Scientist: We have an 80-residue minibinder against a DUF302 domain-containing protein from the Bacteroidota/Chlorobiota group.

The target: MKYYINKIVNTDIETATNKITAELQKEGFGIVTQFDVHKALKEKMDLDFRPYRILGACNPPFALKSINAEDKIGTFLPCNVMLQEENGKTEIAIINPVAMMQSVENEEMKAIANEIALKLNSALSKV

The starting binder: SDEEYYEMLKEAGLSEEDIQEIREAAKEVKDEGKREELLEIAAGLAKGEDRDEVIEKLVDFARKHPEYRTETTILITALN

This is the structural model for those sequences.
């Protein structure tokens, strides 16, 4: 089982970011973090790297349910979304919560992860 | 038969690992009619349906049949 779901779109990283952010918002996810890896590499190492972005997406009701069910689950939060631009296209990849639950022995948390996964797959399918 | 659906998914380009995940999830759908419906939706990929449309149909299936949400989500993830 892959640790991610993904899709390639024929847009730049800014357009792709806007599209996935909008679809995630329809599923109750807000973007709480953004990290542009290529900018950090340029600043810290003077290294040219392709546009590579990590977004942290949070659905507060499901985050609360998750923490109440499995108190250390915060090590898997927020739901990470990766975007990378190459050859005029952008790949979007989102964490697969079902794959991550293979190491978590908690049936309530697995059920919550399945609901989260359904929402993430729905959002990605609409981009 | 269920095996015909798995052969269609293989021809549509799914890996043997993804097909095995789908096979194991489908076995947990004990209602034969619902299992066939689920697999037929997924096999739409082999019939030329758009991947995003197939995934939306599976999302709808998971929402209409919460008793099979886990199994349906595994199929969706294997396709996405």
């Amino acid at each position: 089982m892959k640790y991610y779901i993904n899709k390639i779109v024929n847009t730049d990283i800014e357009t792709a970011t806007n599209k996935i952010t909008a679809e995630l918002q329809k599923e109750g996810f807000g973007i709480v973090t953004q990290f542009d890896v290529h900018k950090a590499l340029k600043e810290k190492m003077d290294l040219d790297f392709r546009p590579y972005r990590i977004l942290g997406a949070c659905n507060p009701p499901f985050a609360l349910k998750s923490i109440n069910a499995e108190d250390k689950i915060g090590t898997f939060l927020p739901c990470n979304v990766m975007l990378q631009e190459e050859n005029g296209k952008t790949e979007i990849a989102i964490i697969n919560p079902v794959a991550m639950m293979q190491s978590v022995e908690n049936e309530e948390m697995k059920a919550i992860a399945n609901e989260i996964a359904l929402k993430l797959n729905s959002a990605l399918s609409k981009v | 038969s269920d095996e015909e659906y798995y052969e269609m998914l293989k021809e549509a380009g799914l890996s043997e690992e993804d097909i095995q995940e789908i096979r194991e999830a489908a076995k947990e759908v004990k209602d034969e009619g619902k299992r066939e419906e689920l697999l037929e939706i997924a096999a739409g990929l082999a019939k030329g349906e758009d991947r995003d449309e197939v995934i939306e149909k599976l999302v709808d299936f998971a929402r209409k049949h919460p008793e099979y949400r886990t199994e349906t989500t595994i199929l969706i993830t294997a396709l996405n």

How does it sit?

Colleague: The structures are modeled, so every effect on binding is a prediction, not a measurement. Binder helices 4 and 5 lie along a target helix, with V59 and A62 against the target's L118. Binder D52, R63 and R69 form salt bridges with target K7, E27 and E115, respectively. The binder's last residue, N80, reaches a target strand at I5 and N6.

Scientist: Taking that design as our reference, tell me if T77N compromises binding.

Colleague: No, predicted binding is intact. On helix 5, asparagine turns a glancing contact into a hydrogen bond with target N121, but binder N80 loses its backbone bond to target N6, perhaps canceling the gain. The reference stays.

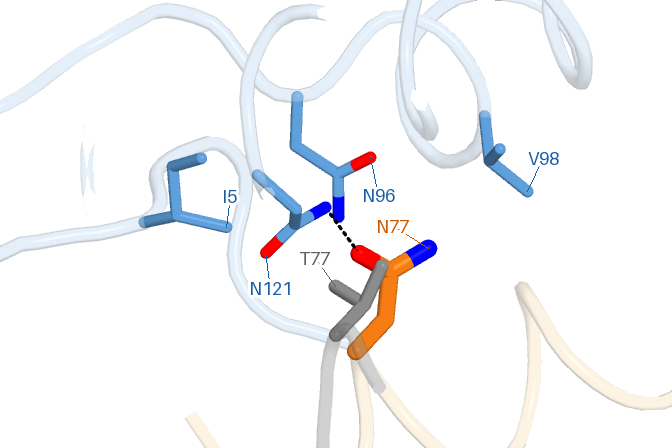
T77N near target I5, N96 and N121, with old side chains gray, new ones orange and target residues blue in all close-ups. Here and below, any dashes link polar atoms that lie close in one sampled model; the text goes by what most predictions agree on, which may be fewer bonds.

Scientist: Would you keep the A62I+N80T variant or drop it?

Colleague: Drop it; predicted binding suffers badly, with no reliable placement on the target. Isoleucine may crowd target L118, and threonine may be too short to reach target N121. Either could be responsible.

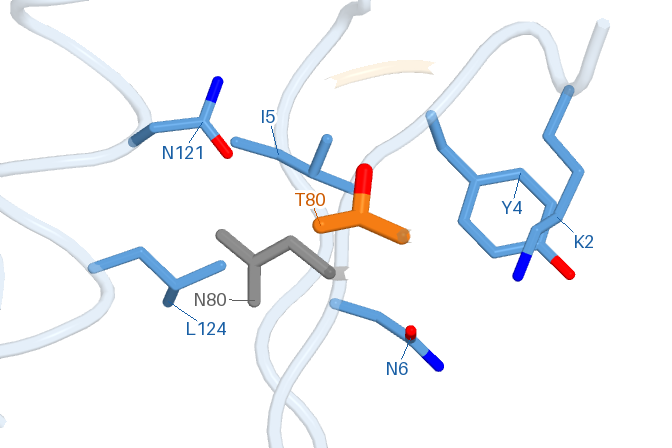
N80T near target I5, N6 and N121.

Scientist: Is it true that the R63A variant binds more poorly than the reference?

Colleague: Yes, the prediction is weaker, and the binder's position becomes uncertain. Alanine cannot form the salt bridge with target E27, which suggests that this pair helps anchor helix 4. We keep arginine.

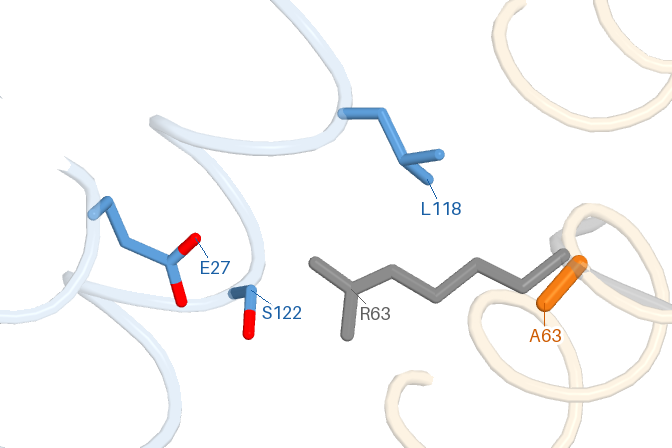
R63A near target E27, L118 and S122.

Scientist: Relative to the reference, would R69L raise or lower binding?

Colleague: Raise it, the prediction says, so this becomes the reference. Leucine gives up the salt bridge to target E115 but rests against target N114, E115 and L118. Covering nonpolar surface is probably worth more here than the charge pair.

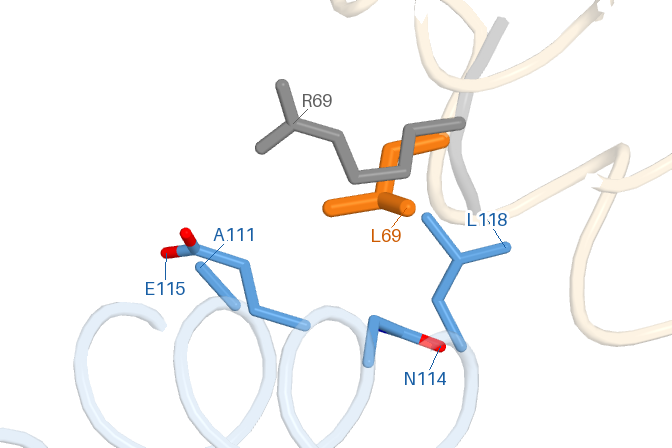
R69L near target N114, E115 and L118.

Scientist: Can I order N80Q without worrying about losing binding?

Colleague: Yes, predicted binding holds steady, though the reference keeps asparagine. The longer amide still lies against target I5, and trades hydrogen bonds with target K2 and N6 for one with N121.

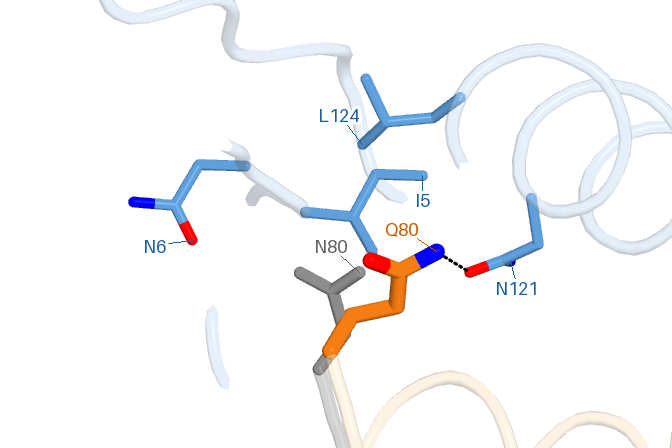
N80Q near target I5, N6 and N121.

Scientist: Tell me if E21K+V59I compromises binding.

Colleague: Yes, severely in the prediction. On helix 2, lysine loses glutamate's hydrogen bond and packing with target M1. Isoleucine keeps valine's partners, target L118 and S122, but binder I55 comes away from target S125. Charge reversal or added bulk could explain it.

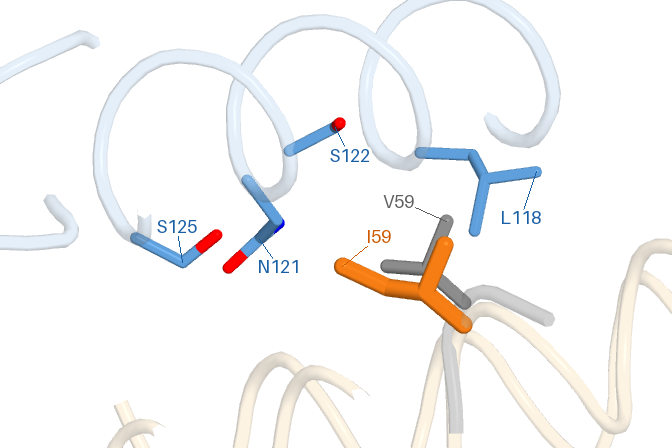
V59I near target L118, S122 and S125.

Scientist: Would you keep or drop E56D+V59A?

Colleague: Drop it; modeled binding falls steeply, and no dependable arrangement emerges. Binder E56 only grazes target S125 and K126, so I suspect alanine leaves a gap over target L118, though neither swap is isolated.

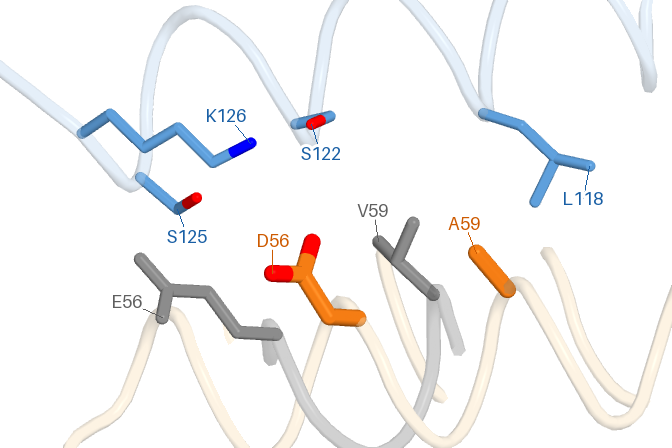
E56D and V59A near target L118, S122, S125 and K126.

Scientist: A labmate thinks E56D+R63K binds more poorly than the reference. Is that true?

Colleague: Your labmate agrees with the prediction: much more poorly. Aspartate gains a hydrogen bond to target S125 and a salt bridge to K126, but lysine loses arginine's bridge to target E27. Positive charge alone seems insufficient at binder position 63.

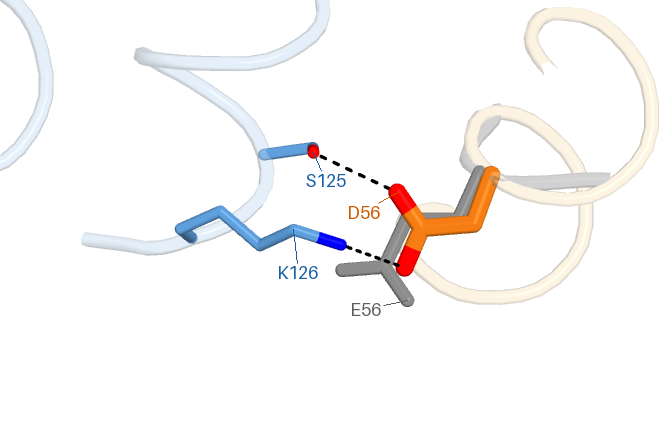
E56D near target S125 and K126.

Scientist: Would I55E be expected to raise or lower binding?

Colleague: Lower it greatly; the modeled binder has no convincing position. Isoleucine on helix 4 sits against target S125, and a charge there probably pays heavily for shedding water.

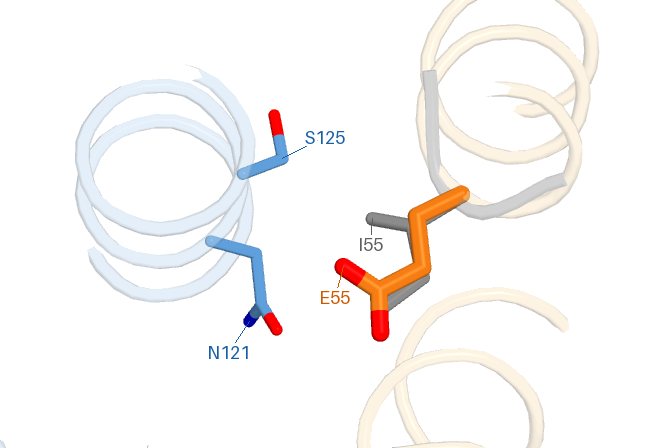
I55E near target N121 and S125.

Scientist: Can I safely order V59N+L69M+N80S?

Colleague: No, predicted binding drops sharply, leaving no trustworthy complex. Two of the binder's contacts with target L118 change, one turning polar, while serine shortens the side chain by the target's strand. I can't separate their effects.

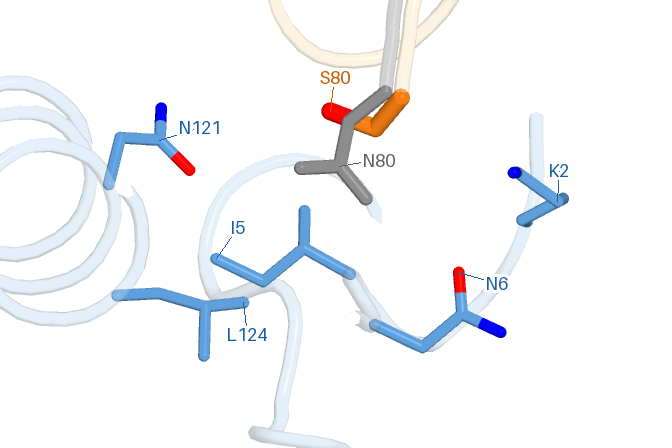
N80S near target K2, I5 and N6.

Scientist: Tell me if D52G+V59I+R63L compromises binding.

Colleague: Yes, the predicted loss is large. The salt bridges to target K7 and E27 both vanish, and isoleucine meets target S122 but no longer L118. Glycine may also loosen helix 4.

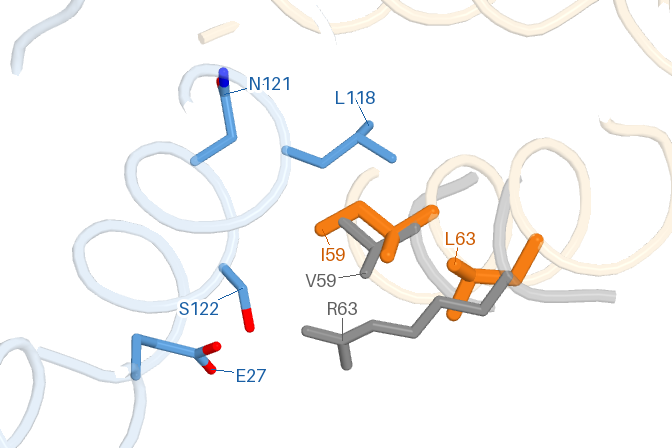
V59I and R63L near target E27, L118 and S122.

Scientist: Would you keep or drop T73V?

Colleague: Keep it; predicted binding improves, making it the new reference. Threonine on helix 5 only brushes target V98, N114, A117 and L118, whereas valine settles against L118. Replacing a hydroxyl with a methyl preserves the shape and probably suits this largely nonpolar patch.

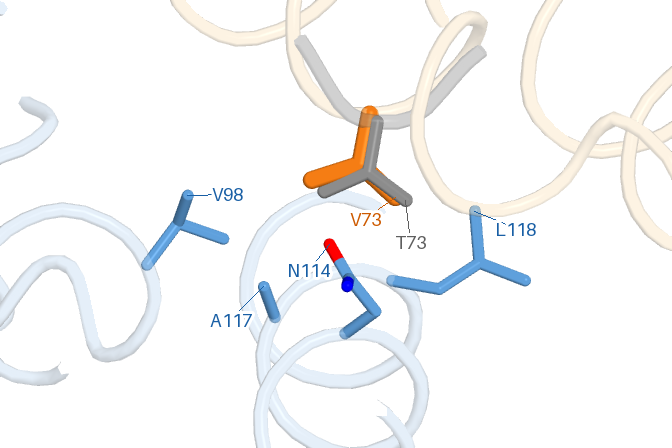
T73V near target V98, A117 and L118.

Scientist: Is it true that E21Y+I55F+T70R binds more poorly than that reference?

Colleague: Yes, it is predicted to. Tyrosine trades a hydrogen bond with target M1 for one with Q102. Phenylalanine, despite its size, hardly reaches target S125, and arginine loses threonine's hydrogen bond to target N114. The losses seem to outweigh the gain.

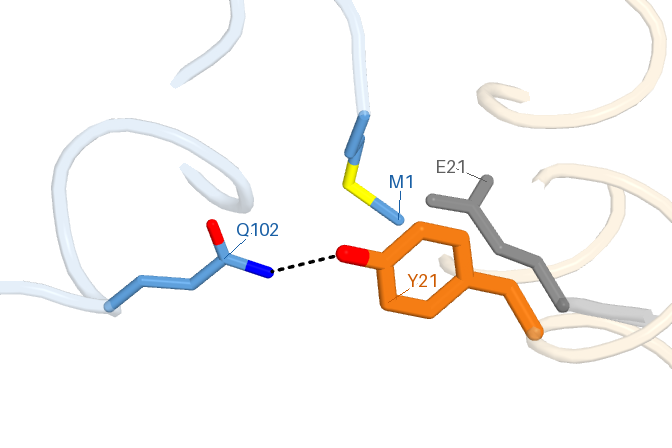
E21Y near target M1 and Q102.

Scientist: Would D52S+E56R+V73M raise or lower binding?

Colleague: Lower it considerably, by prediction. Methionine extends its packing to target N114 and A117, and arginine bonds to the backbone of target S125. But serine gives up the bridge to target K7, and binder E21 and T70 lose contacts, which may matter more.

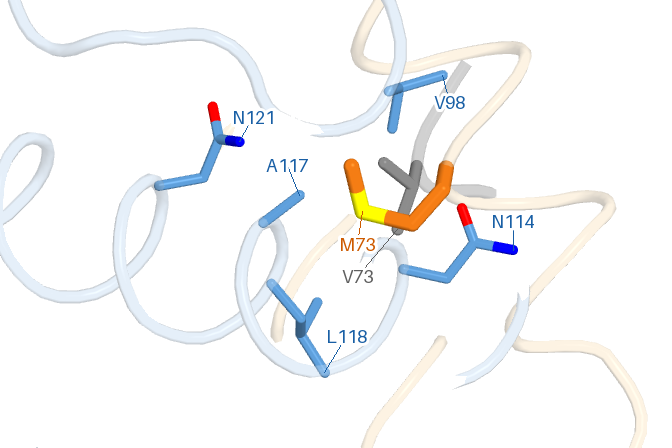
V73M near target N114, A117 and L118.

Scientist: Can I order R63H+L69I+N80M without losing binding?

Colleague: No, expect a steep drop; the modeled binder finds no secure seat. Histidine is short and mostly neutral, a poor partner for target E27. Isoleucine reshapes the contact with target L118, and methionine lacks the amide for target N6. Any of these could contribute.

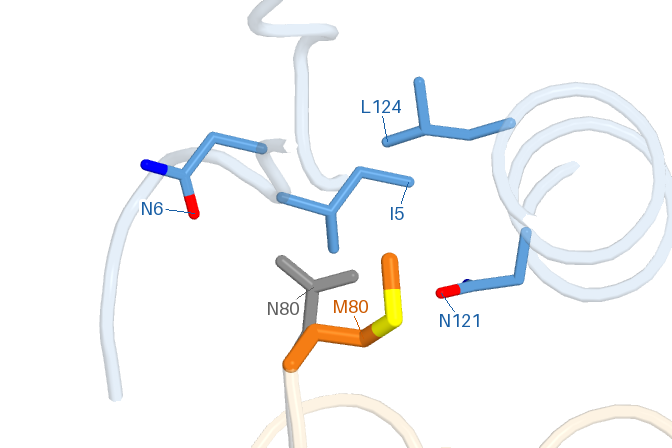
N80M near target I5, N6 and N121.

Scientist: Tell me if E56L+K64A compromises binding.

Colleague: It doesn't; it strengthens predicted binding, and both swaps enter the reference. Glutamate rests on target S125 alone, while leucine also reaches K126, probably along its hydrocarbon stem. Binder position 64 has no lasting target contact either way, so leucine is the likelier cause, though it isn't isolated.

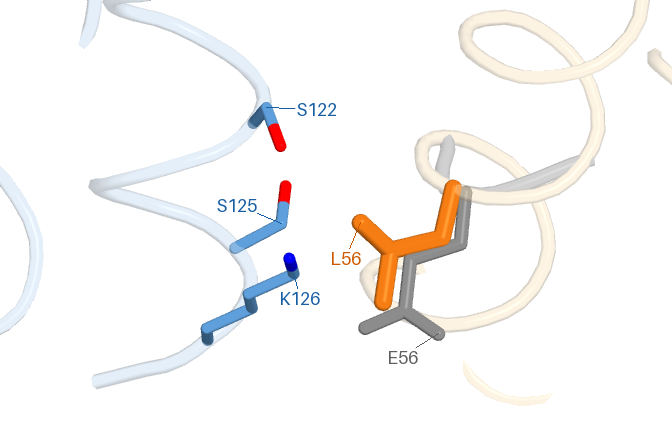
E56L near target S122, S125 and K126.

Scientist: On this reference, would you keep or drop N80Q?

Colleague: Either way; predicted binding doesn't shift, so asparagine stays. Glutamine again holds on to target I5 while exchanging a hydrogen bond with N6 for one with N121.

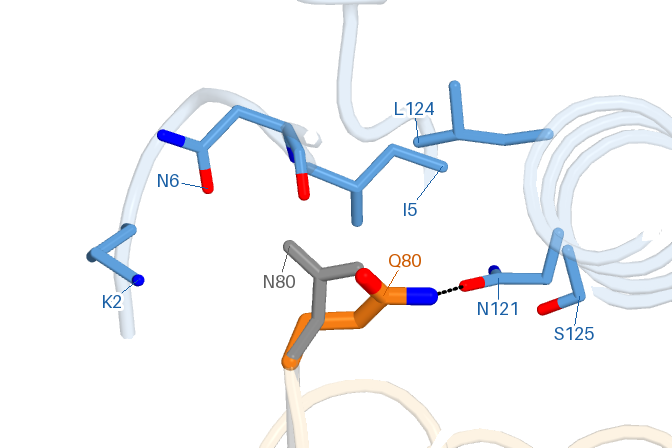
N80Q near target I5, N6 and N121.

Scientist: Is it true that D52N+L56V binds more poorly than the reference?

Colleague: Yes, far more poorly in the prediction. Neutral asparagine stays against target S125 but forfeits the bridge to K7. Valine, shorter than leucine, loses target K126 and scarcely meets S125. Both changes plausibly hurt.

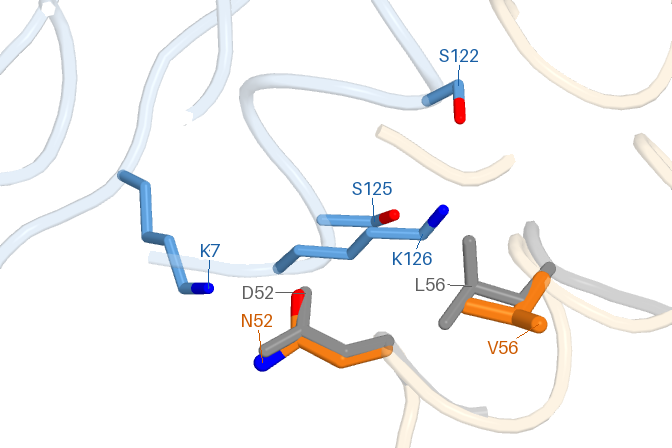
D52N and L56V near target K7, S125 and K126.

Scientist: Would H65N+T70E+T77N raise or lower binding?

Colleague: Raise it, according to the prediction, so all three are carried forward. Loop position 65 stays off the target, glutamate keeps threonine's packing on target N114 without its hydrogen bond, and N77 skims the surface. Binder L56 gains target S122 and N80 bonds to target N121 instead of N6, while binder V73 leaves target L118. These contacts don't clearly explain the improvement.

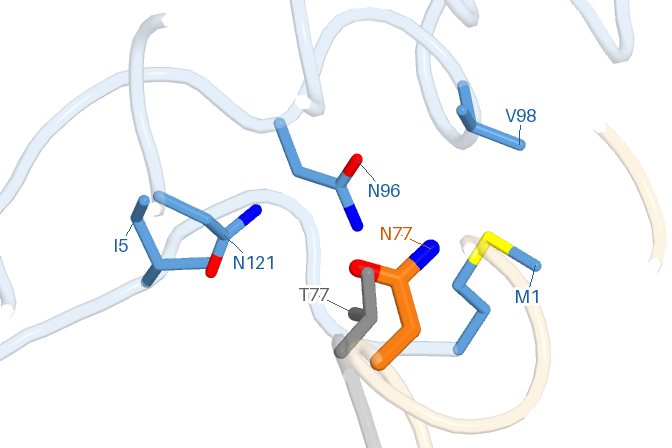
T77N near target I5, N96 and N121.

Scientist: Which design is best overall?

Colleague: That one, with E56L+K64A+H65N+R69L+T70E+T73V+T77N. Its modeled interface is confident, and its predicted binding is far better than the start's.

Its sequence: SDEEYYEMLKEAGLSEEDIQEIREAAKEVKDEGKREELLEIAAGLAKGEDRDEVILKLVDFARANPEYLEETVILINALN

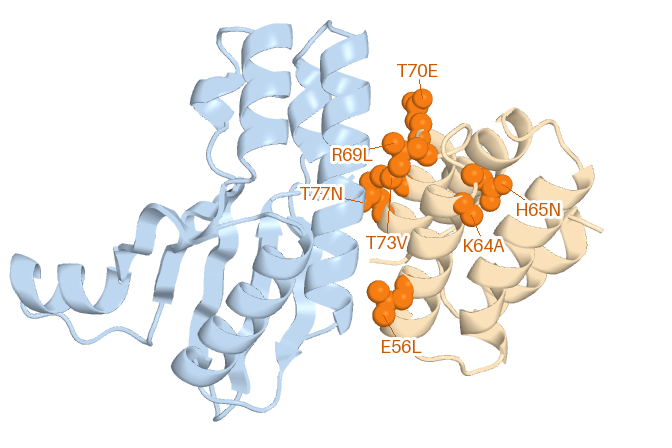
The final complex, with the target pale blue, the binder pale orange and changed side chains as orange spheres.

Scientist: So what does this target want from a binder?

Colleague: The predictions favor nonpolar side chains along the target helix from N114 to K126: leucine at binder positions 56 and 69, and valine at 73, alongside the original I55, V59, A62 and I76. The evidence is cleanest for 69 and 73, where single swaps improve predicted binding.

Around that patch, they favor binder R63 paired with target E27, D52 paired with target K7, and R51 bonded to the backbone of target N6. Either asparagine or glutamine serves at position 80, against target I5.

They argue against putting glutamate at 55 or removing arginine from 63. Changing D52, V59 or A62 also looks risky, although those swaps only appear in combinations. A new polar contact is no guarantee of better predicted binding, especially when a salt bridge to target K7 or E27 is lost along the way.